Researcher: The target is a ketosteroid isomerase-like protein from Actinomycetes: MDVGDIEKTVRAVYEAFNTADGARLDELFADEVVMVVPGATAVSGTFEGKAAVFAAFALMGELTGGTTRAEITRILTDASGAVVIAVDHATRHGRDVMAGYADVFDIEDGRVRRLQVYPADPAAMADFWR

The starting nanobody, numbered sequentially along the chain, is: QVQLQESGGGLVMTGGSLRLSCAVSGRLYGEYLMAWFRQAPGKEREFVSGMTWLLGDTYSADSVKDRFTISRDKTKNTVYLQMNSLKPEDTAVYYCAAVPAVDLDRVSPPEGYKYWGQGTQVTVSS

Here is the predicted structure of the unmutated complex.
């Protein structure tokens, strides 16, 4: 897959999530996708298949009162995927919070097959989702 | 936050058809269970039909499954209930409801739903 197509797919995922564009999310994820969110937060786990991944996204939206937004700061791509450096923003319990992380994507046929999250600071990420 | 607004209710003759709409305000960040409930005078609120927002799996009460069809338009953030072959016993206030789809084992109890609309009246006359 062309690395330009990989970057377009990755940017589309974040745009679809940030705008709650469910139709687009359904197109961008493989049926057999696996998402791994480490730690012991309310949204941590290994999510196998679209249903589990999209349920986790709904929980993320609910926990942040719909204020969650992911901001890409850097994308590094190759023929099979990407590493995205990003920051989540939300308003939690009356305060603005943010947490940095890397997302590692495996992409096949224009669809996300695997997404592994790597928090930059696990304590800050735990606080973000508390 | 998610807010729900029903529309499309009204008076219709027995055998007629009506389409209800439920406009979703706010952001649905993933998979939700969306449902229609109804409450007739003197009766408890009962499940009519539901579906998963993104993947489109549908659920219907036996009493309506041959006549009512739930659908949604993800780009318009709207859920629909197409009601055909209406009967006087379909007369009720119809409510749209939603909840994150983390537990799909029990779609019928109204207590499992977090968000509710104000309701729209459907009256089926003889």
């Amino acid at each position: 897959m062309d690395v330009g197509d990989i970057e377009k797919t990755v940017r589309a995922v974040y745009e679809a999530f940030n705008t709650a564009d469910g139709a687009r999310l359904d197109e961008l994820f493989a049926d057999e996708v696996v998402m791994v969110v480490p730690g012991a937060t309310a949204v941590s786990g290994t999510f196998e298949g679209k249903a589990a991944v999209f349920a986790a996204f709904a929980l993320m939206g609910e926990l942040t009162g719909g204020t969650t937004r992911a901001e890409i700061t850097r994308i590094l791509t190759d023929a099979s995927g990407a590493v995205v450096i990003a920051v989540d923003h939300a308003t939690r319990h009356g305060r603005d919070v943010m947490a940095g992380y890397a997302d590692v994507f495996d992409i096949e046929d224009g669809r996300v097959r695997r997404l592994q999250v790597y928090p930059a600071d696990p304590a800050a990420m735990a606080d973000f989702w508390r | 936050q998610v807010q729900l607004q029903e529309s499309g209710g009204g008076l219709v003759m027995t055998g007629g058809s009506l389409r209800l709409s439920c406009a979703v305000s706010g952001r649905l960040y993933g998979e939700y269970l969306m449902a229609w409930f109804r409450q007739a005078p003197g009766k408890e609120r009962e499940f009519v039909s539901g579906m998963t927002w993104l993947l489109g799996d549908t659920y219907s009460a036996d009493s309506v499954k041959d006549r009512f069809t739930i659908s949604r338009d993800k780009t318009k953030n709207t859920v629909y209930l197409q009601m055909n072959s209406l009967k006087p016993e379909d007369t009720a206030v119809y409510y749209c409801a939603a909840v994150p789809a983390v537990d799909l084992d029990r779609v019928s109890p109204p207590e499992g739903y977090k968000y509710w609309g104000q309701g729209t009246q459907v009256t089926v006359s003889s």

Modeller: Every structure and change in binding here is a prediction, not a measurement.

Researcher: What comes of changing the binder's leucine 28 to tyrosine and leucine 54 to asparagine?

Modeller: Predicted binding is far weaker, with no reliable pose. Leu28 in CDR1 only grazes the target's Ala20, while Leu54 in CDR2 rests on its Gly22 and Phe54. Polar asparagine may suit that nonpolar patch poorly, but either replacement could be responsible.

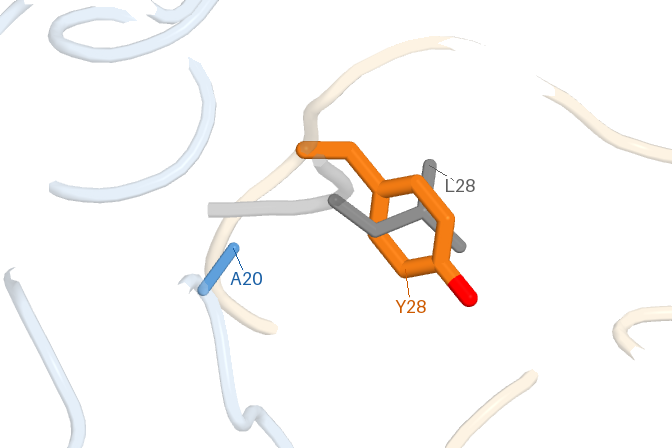
Leucine 28 to tyrosine near Ala20, with the old side chain gray, the new one orange and the target blue. Here and below, any dashes link polar atoms that lie close in one sampled model; the text follows the consensus of the predictions, so the two can differ.

Researcher: And aspartate 103 to asparagine with proline 109 to aspartate, in CDR3?

Modeller: Computed binding goes up, making this variant the reference. Neither position holds a lasting target contact before or after. The binder's Val102 gains packing against the target's Ala55, so the benefit may be indirect, through loop shape.

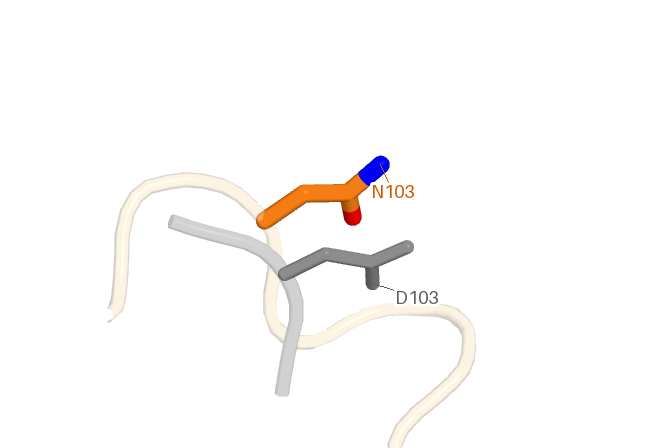
Aspartate 103 to asparagine, with no target residue close enough to draw.

Researcher: What about arginine 27 to histidine and glutamate 31 to tyrosine, in CDR1?

Modeller: The pair is predicted to be severely damaging, leaving no dependable pose. In the reference, Arg27 hydrogen-bonds to the target's Thr19 backbone and lies against Ala20. Glu31 meets the target's Phe54 through packing and a backbone hydrogen bond. Histidine may lack the reach, or tyrosine the room.

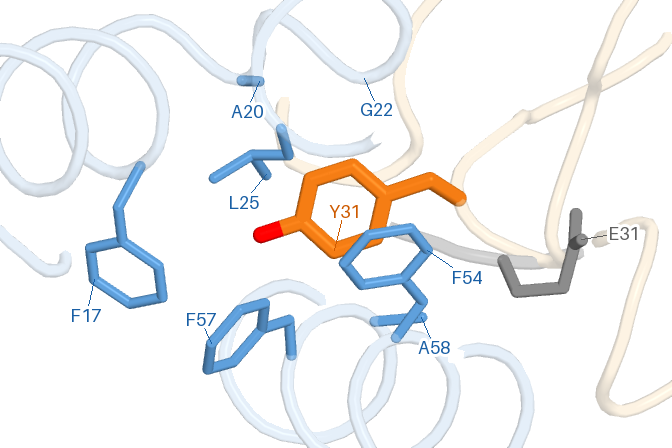
Glutamate 31 to tyrosine beside the target's Phe17, Phe54 and Phe57.

Researcher: Suppose we change arginine 27 to tyrosine and tyrosine 115 to leucine?

Modeller: Computed binding drops sharply, and the pose becomes uncertain. Besides Arg27, this removes a CDR3 tyrosine that leans on and hydrogen-bonds to the target's Glu62. Leucine's side chain cannot make that bond.

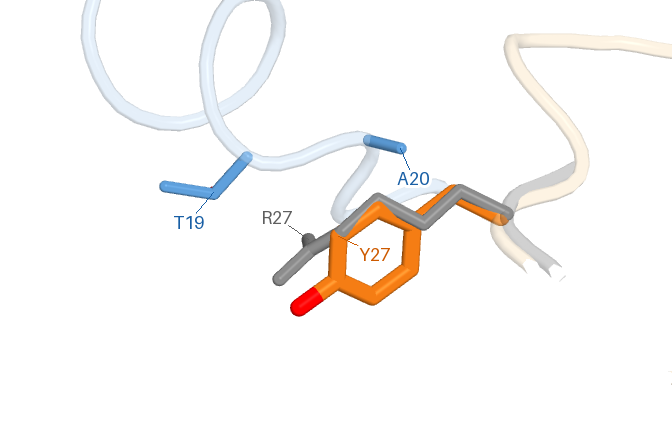
Arginine 27 to tyrosine near the target's Thr19 and Ala20.

Researcher: How do tyrosine 29 to threonine and leucine 55 to isoleucine fare?

Modeller: They are predicted to weaken binding. Tyr29 in CDR1 covers the target's Ala20, Gly61 and Gly66 and hydrogen-bonds to the Gly66 backbone. Threonine keeps a backbone bond to Ala58 but packs only against Phe17. In CDR2, Ile55 retains leucine's contacts with the target's Lys50 and Ala51, so position 29 seems the likelier cause.

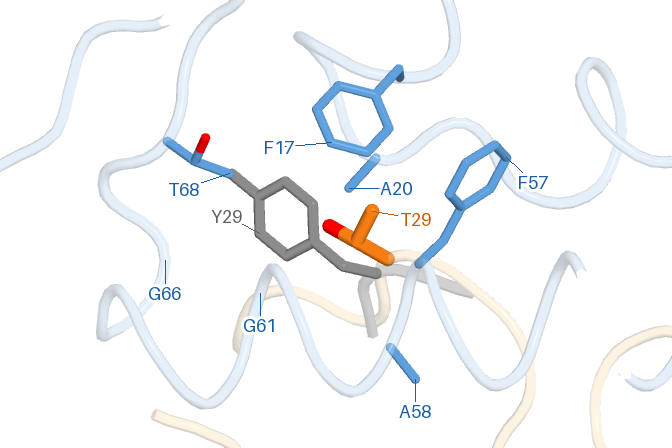
Tyrosine 29 to threonine among the target's Phe17, Ala20, Ala58 and Gly66.

Researcher: Alanine 101 to tyrosine, alone?

Modeller: It is far inferior by the score, and cannot be placed with confidence. This CDR3 alanine only brushes the target's Ala55, so lost contact explains little. A large ring may disturb the loop.

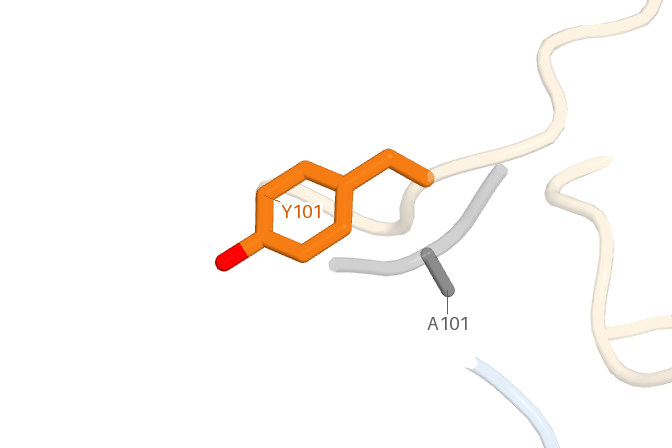
Alanine 101 to tyrosine, with no target residue within drawing range.

Researcher: What happens with tyrosine 32 to phenylalanine and tyrosine 115 to serine?

Modeller: Predicted binding is weaker. Both tyrosines hydrogen-bond to the target's Glu62. Phe32 in CDR1, lacking the hydroxyl, keeps only its packing on the target's Ala58, and Ser115 makes no stable contact. The binder's Lys114 also loses its salt bridge to Glu62, and Leu55 its contact with Lys50. Pro100 newly meets the target's Leu59, but that apparently cannot compensate.

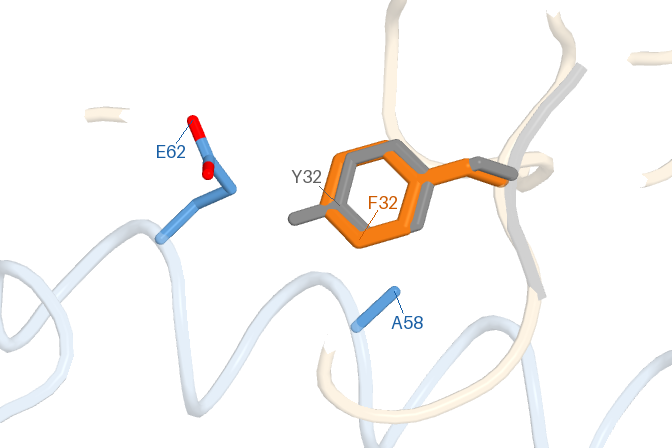
Tyrosine 32 to phenylalanine beside the target's Ala58 and Glu62.

Researcher: And leucine 28 to lysine with glutamate 31 to isoleucine?

Modeller: Computed binding goes down steeply, and no convincing pose emerges. Leu28 has little contact to lose. Isoleucine branches close to the backbone and might disturb position 31's bond to the target's Phe54, though the replacements cannot be separated.

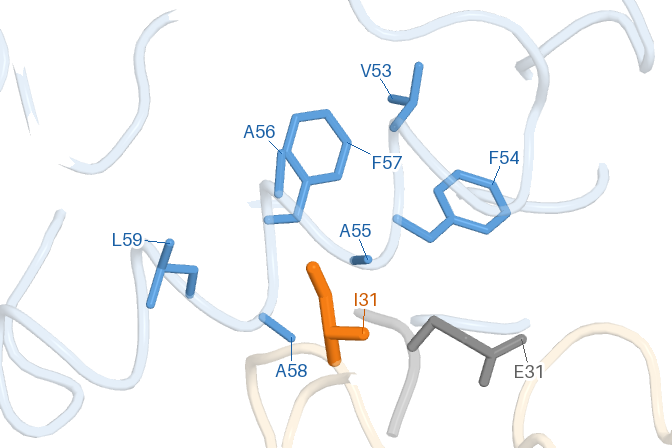
Glutamate 31 to isoleucine, laid onto the reference pose near the target's Phe54, Ala55 and Ala58.

Researcher: What of tyrosine 29 to lysine and leucine 55 to phenylalanine?

Modeller: This is predicted to weaken binding greatly, with no trustworthy placement. Lysine would bring a charge to the largely nonpolar surface under Tyr29, and phenylalanine may crowd the target's Lys50 and Ala51.

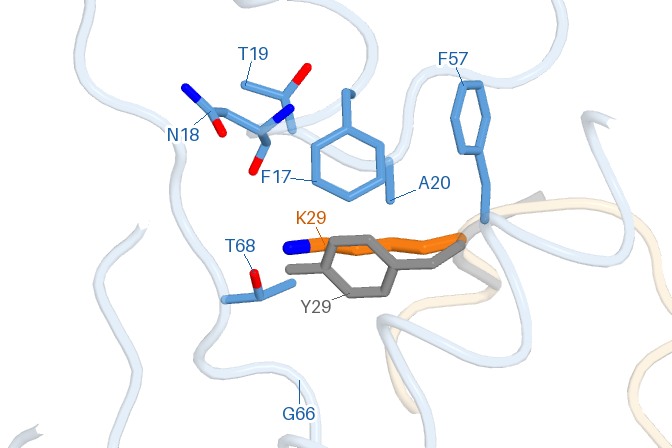
Tyrosine 29 to lysine, laid onto the reference pose near the target's Phe17, Ala20 and Gly66.

Researcher: Glutamate 31 to aspartate?

Modeller: That is predicted to be advantageous, and it joins the reference. Aspartate keeps the charge, the backbone bond and the packing against the target's Phe54, while the binder's Val102 leaves Ala55. The contacts do not explain the gain, though a shorter acid may fit more easily.

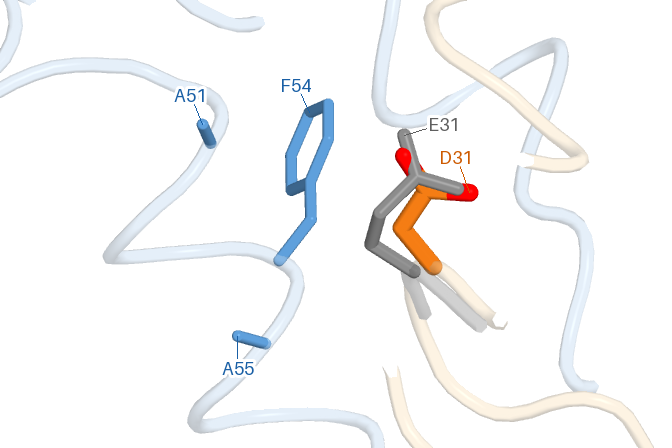
Glutamate 31 to aspartate beside the target's Ala51, Phe54 and Ala55.

Researcher: How about tyrosine 29 to leucine with leucine 54 to isoleucine?

Modeller: Predicted binding is stronger, and both replacements are carried forward. Leu29 settles against the target's Phe17, Ala20 and Phe57, a good hydrophobic match. Tyrosine's hydrogen bonds to the Gly66 and Thr68 backbone disappear, but the binder's Arg27 takes them over and adds one to the Phe17 backbone. Ile54 keeps the target's Gly22 and Phe54 and also touches Asp26. Either replacement may contribute.

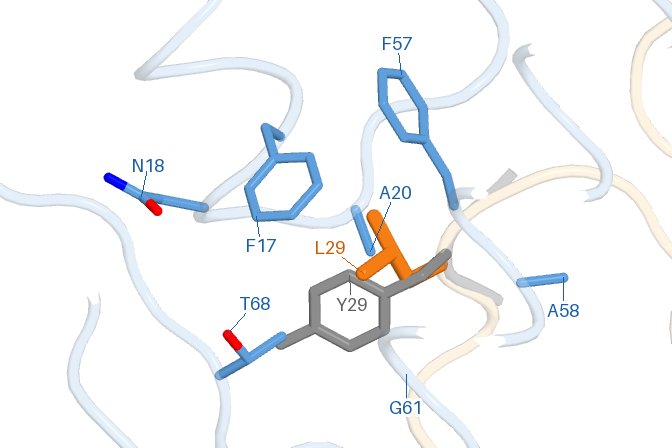
Tyrosine 29 to leucine among the target's Phe17, Ala20, Phe57 and Thr68.

Researcher: And alanine 101 to glutamate with lysine 114 to asparagine?

Modeller: Computed binding falls a long way. Neutral Asn114 scarcely reaches the target's Glu62, where lysine forms a salt bridge. Glu101 gives up alanine's light touch on Ala55, and the binder's Val102 loses the packing it now has on the target's Leu59. Shifting CDR3 toward negative charge probably suits Glu62 badly.

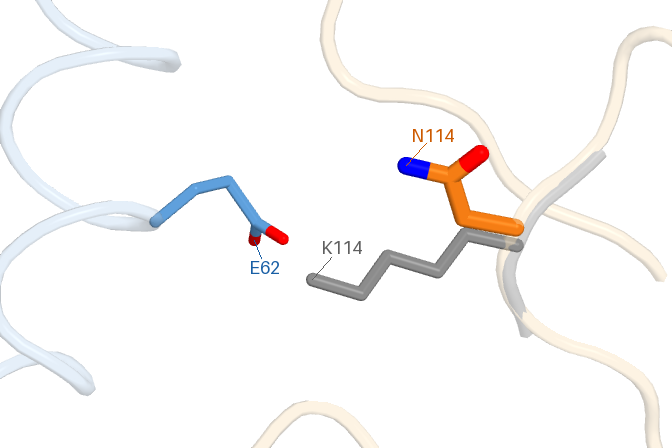
Lysine 114 to asparagine beside the target's Glu62.

Researcher: What if we change leucine 29 to tyrosine and proline 100 to glycine?

Modeller: The variant is much inferior by the score. Tyr29 reclaims the target's Gly66 and Thr68 backbone but loses leucine's contacts with Ala20 and Phe57. Arg27 loses its bonds to Phe17, Gly66 and Thr68, suggesting that arginine and tyrosine compete for space. In CDR3, Pro100 lies against the target's Ala58 and Glu62, whereas glycine only skims Ala58.

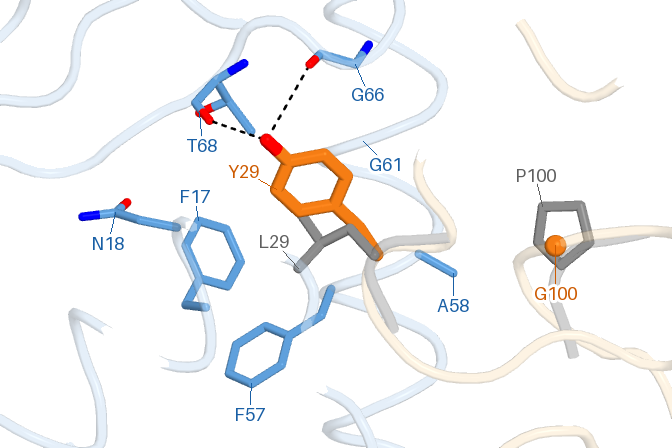
Leucine 29 to tyrosine and proline 100 to glycine, with the target's Phe17, Ala58, Gly66 and Thr68.

Researcher: Aspartate 31 to valine with proline 100 to tyrosine?

Modeller: Predicted binding is much weaker, and the nanobody docks differently. Val31 has no lasting contact in place of aspartate's hold on the target's Phe54. Tyr100 lands on the target's Ala20 and Gly22, away from proline's site, which may be too tight for it.

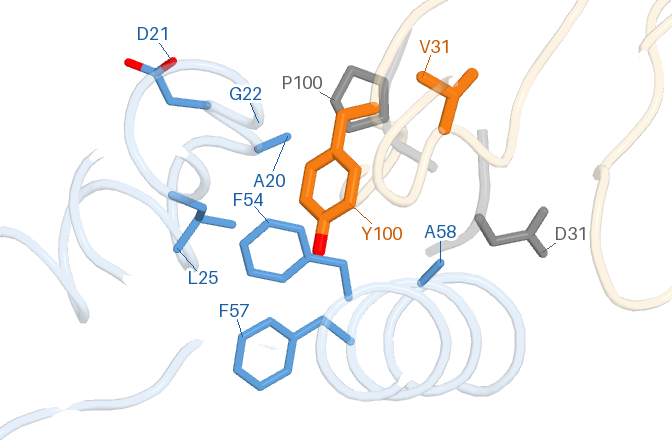
Proline 100 to tyrosine and aspartate 31 to valine, with the old binder laid onto the new pose near the target's Ala20, Gly22 and Phe54.

Researcher: What do glycine 30 to tyrosine and leucine 55 to tyrosine do?

Modeller: They are predicted to be highly damaging, with no settled pose. Gly30 in CDR1 passes close to the target's Phe54, Phe57 and Ala58, while Leu55 rests on Lys50, Ala51 and Phe54. Either site may lack room for a ring.

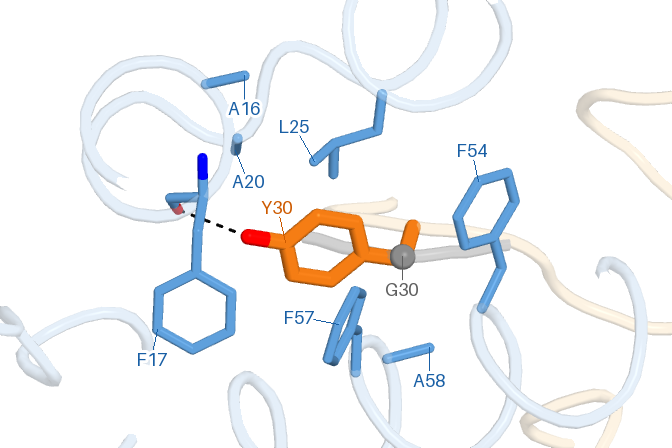
Glycine 30 to tyrosine near the target's Phe54, Phe57 and Ala58.

Researcher: And proline 100 to glycine by itself?

Modeller: Computed binding goes down, though less than when Tyr29 accompanies it, which supports leucine at 29. Proline's packing on the target's Ala58 and Glu62 dwindles to a faint touch on Ala58, and Val102 leaves the target's Leu59. Proline probably both fills space and stiffens CDR3.

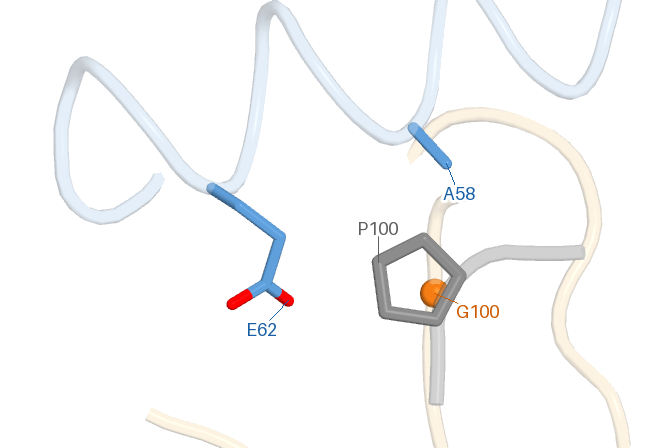
Proline 100 to glycine beside the target's Ala58 and Glu62.

Researcher: Aspartate 31 to glycine?

Modeller: This is predicted to weaken binding drastically, and the pose is no longer reliable. Glycine could still make the backbone bond to the target's Phe54, so the side chain seems to matter, for packing or for shaping CDR1.

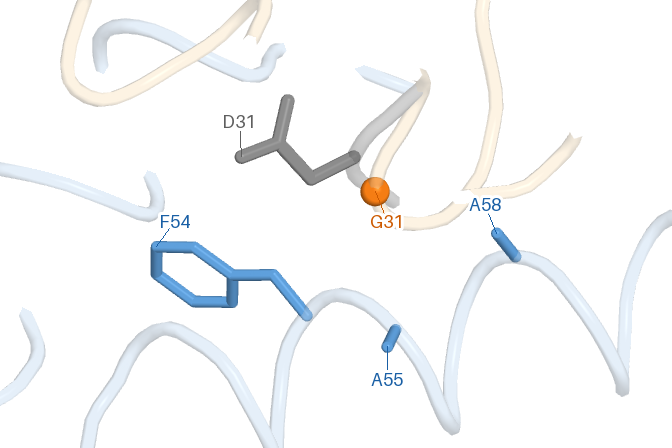
Aspartate 31 to glycine, laid onto the reference pose near the target's Phe54, Ala55 and Ala58.

Researcher: Which design comes out best overall?

Modeller: The one carrying Leu29, Asp31, Ile54, Asn103 and Asp109, with a confidently modelled interface and far stronger predicted binding than the start: QVQLQESGGGLVMTGGSLRLSCAVSGRLLGDYLMAWFRQAPGKEREFVSGMTWILGDTYSADSVKDRFTISRDKTKNTVYLQMNSLKPEDTAVYYCAAVPAVNLDRVSDPEGYKYWGQGTQVTVSS

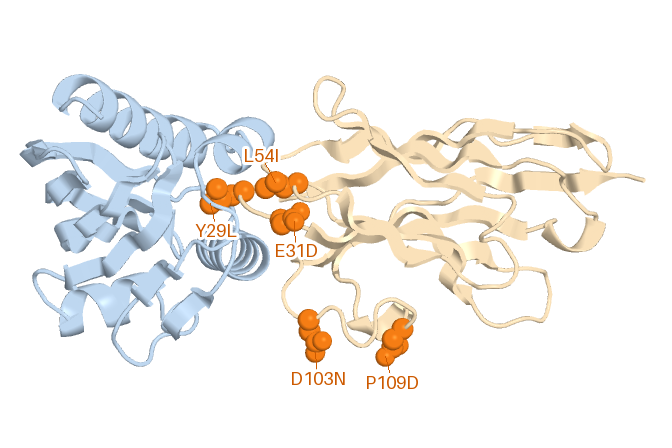
The final complex, with the target pale blue, the binder pale orange and side chains that differ from the start as orange spheres.

Researcher: What does this target want from a binder?

Modeller: The predictions favor aliphatic side chains on its nonpolar patches: the binder's Leu29 against Phe17, Ala20 and Phe57, and Ile54 and Leu55 around the target's Phe54. They favor a short acid at binder position 31, also on Phe54, and a long hydrogen-bond donor, Arg27, reaching the backbone of the target's Phe17, Asn18, Gly66 and Thr68.

The target's Glu62 is best served by the binder's Tyr32 and Tyr115 hydroxyls and Lys114's positive charge, with rigid Pro100 alongside and Val102 on the target's Leu59.

The predictions disfavor stripping Glu62 of these partners, glycine at binder positions 31 or 100, and tyrosine at 101. Variants with new aromatic rings at 27, 28, 30, 31, 55 or 100 also fare badly, but each carries a second replacement, so those warnings are less certain.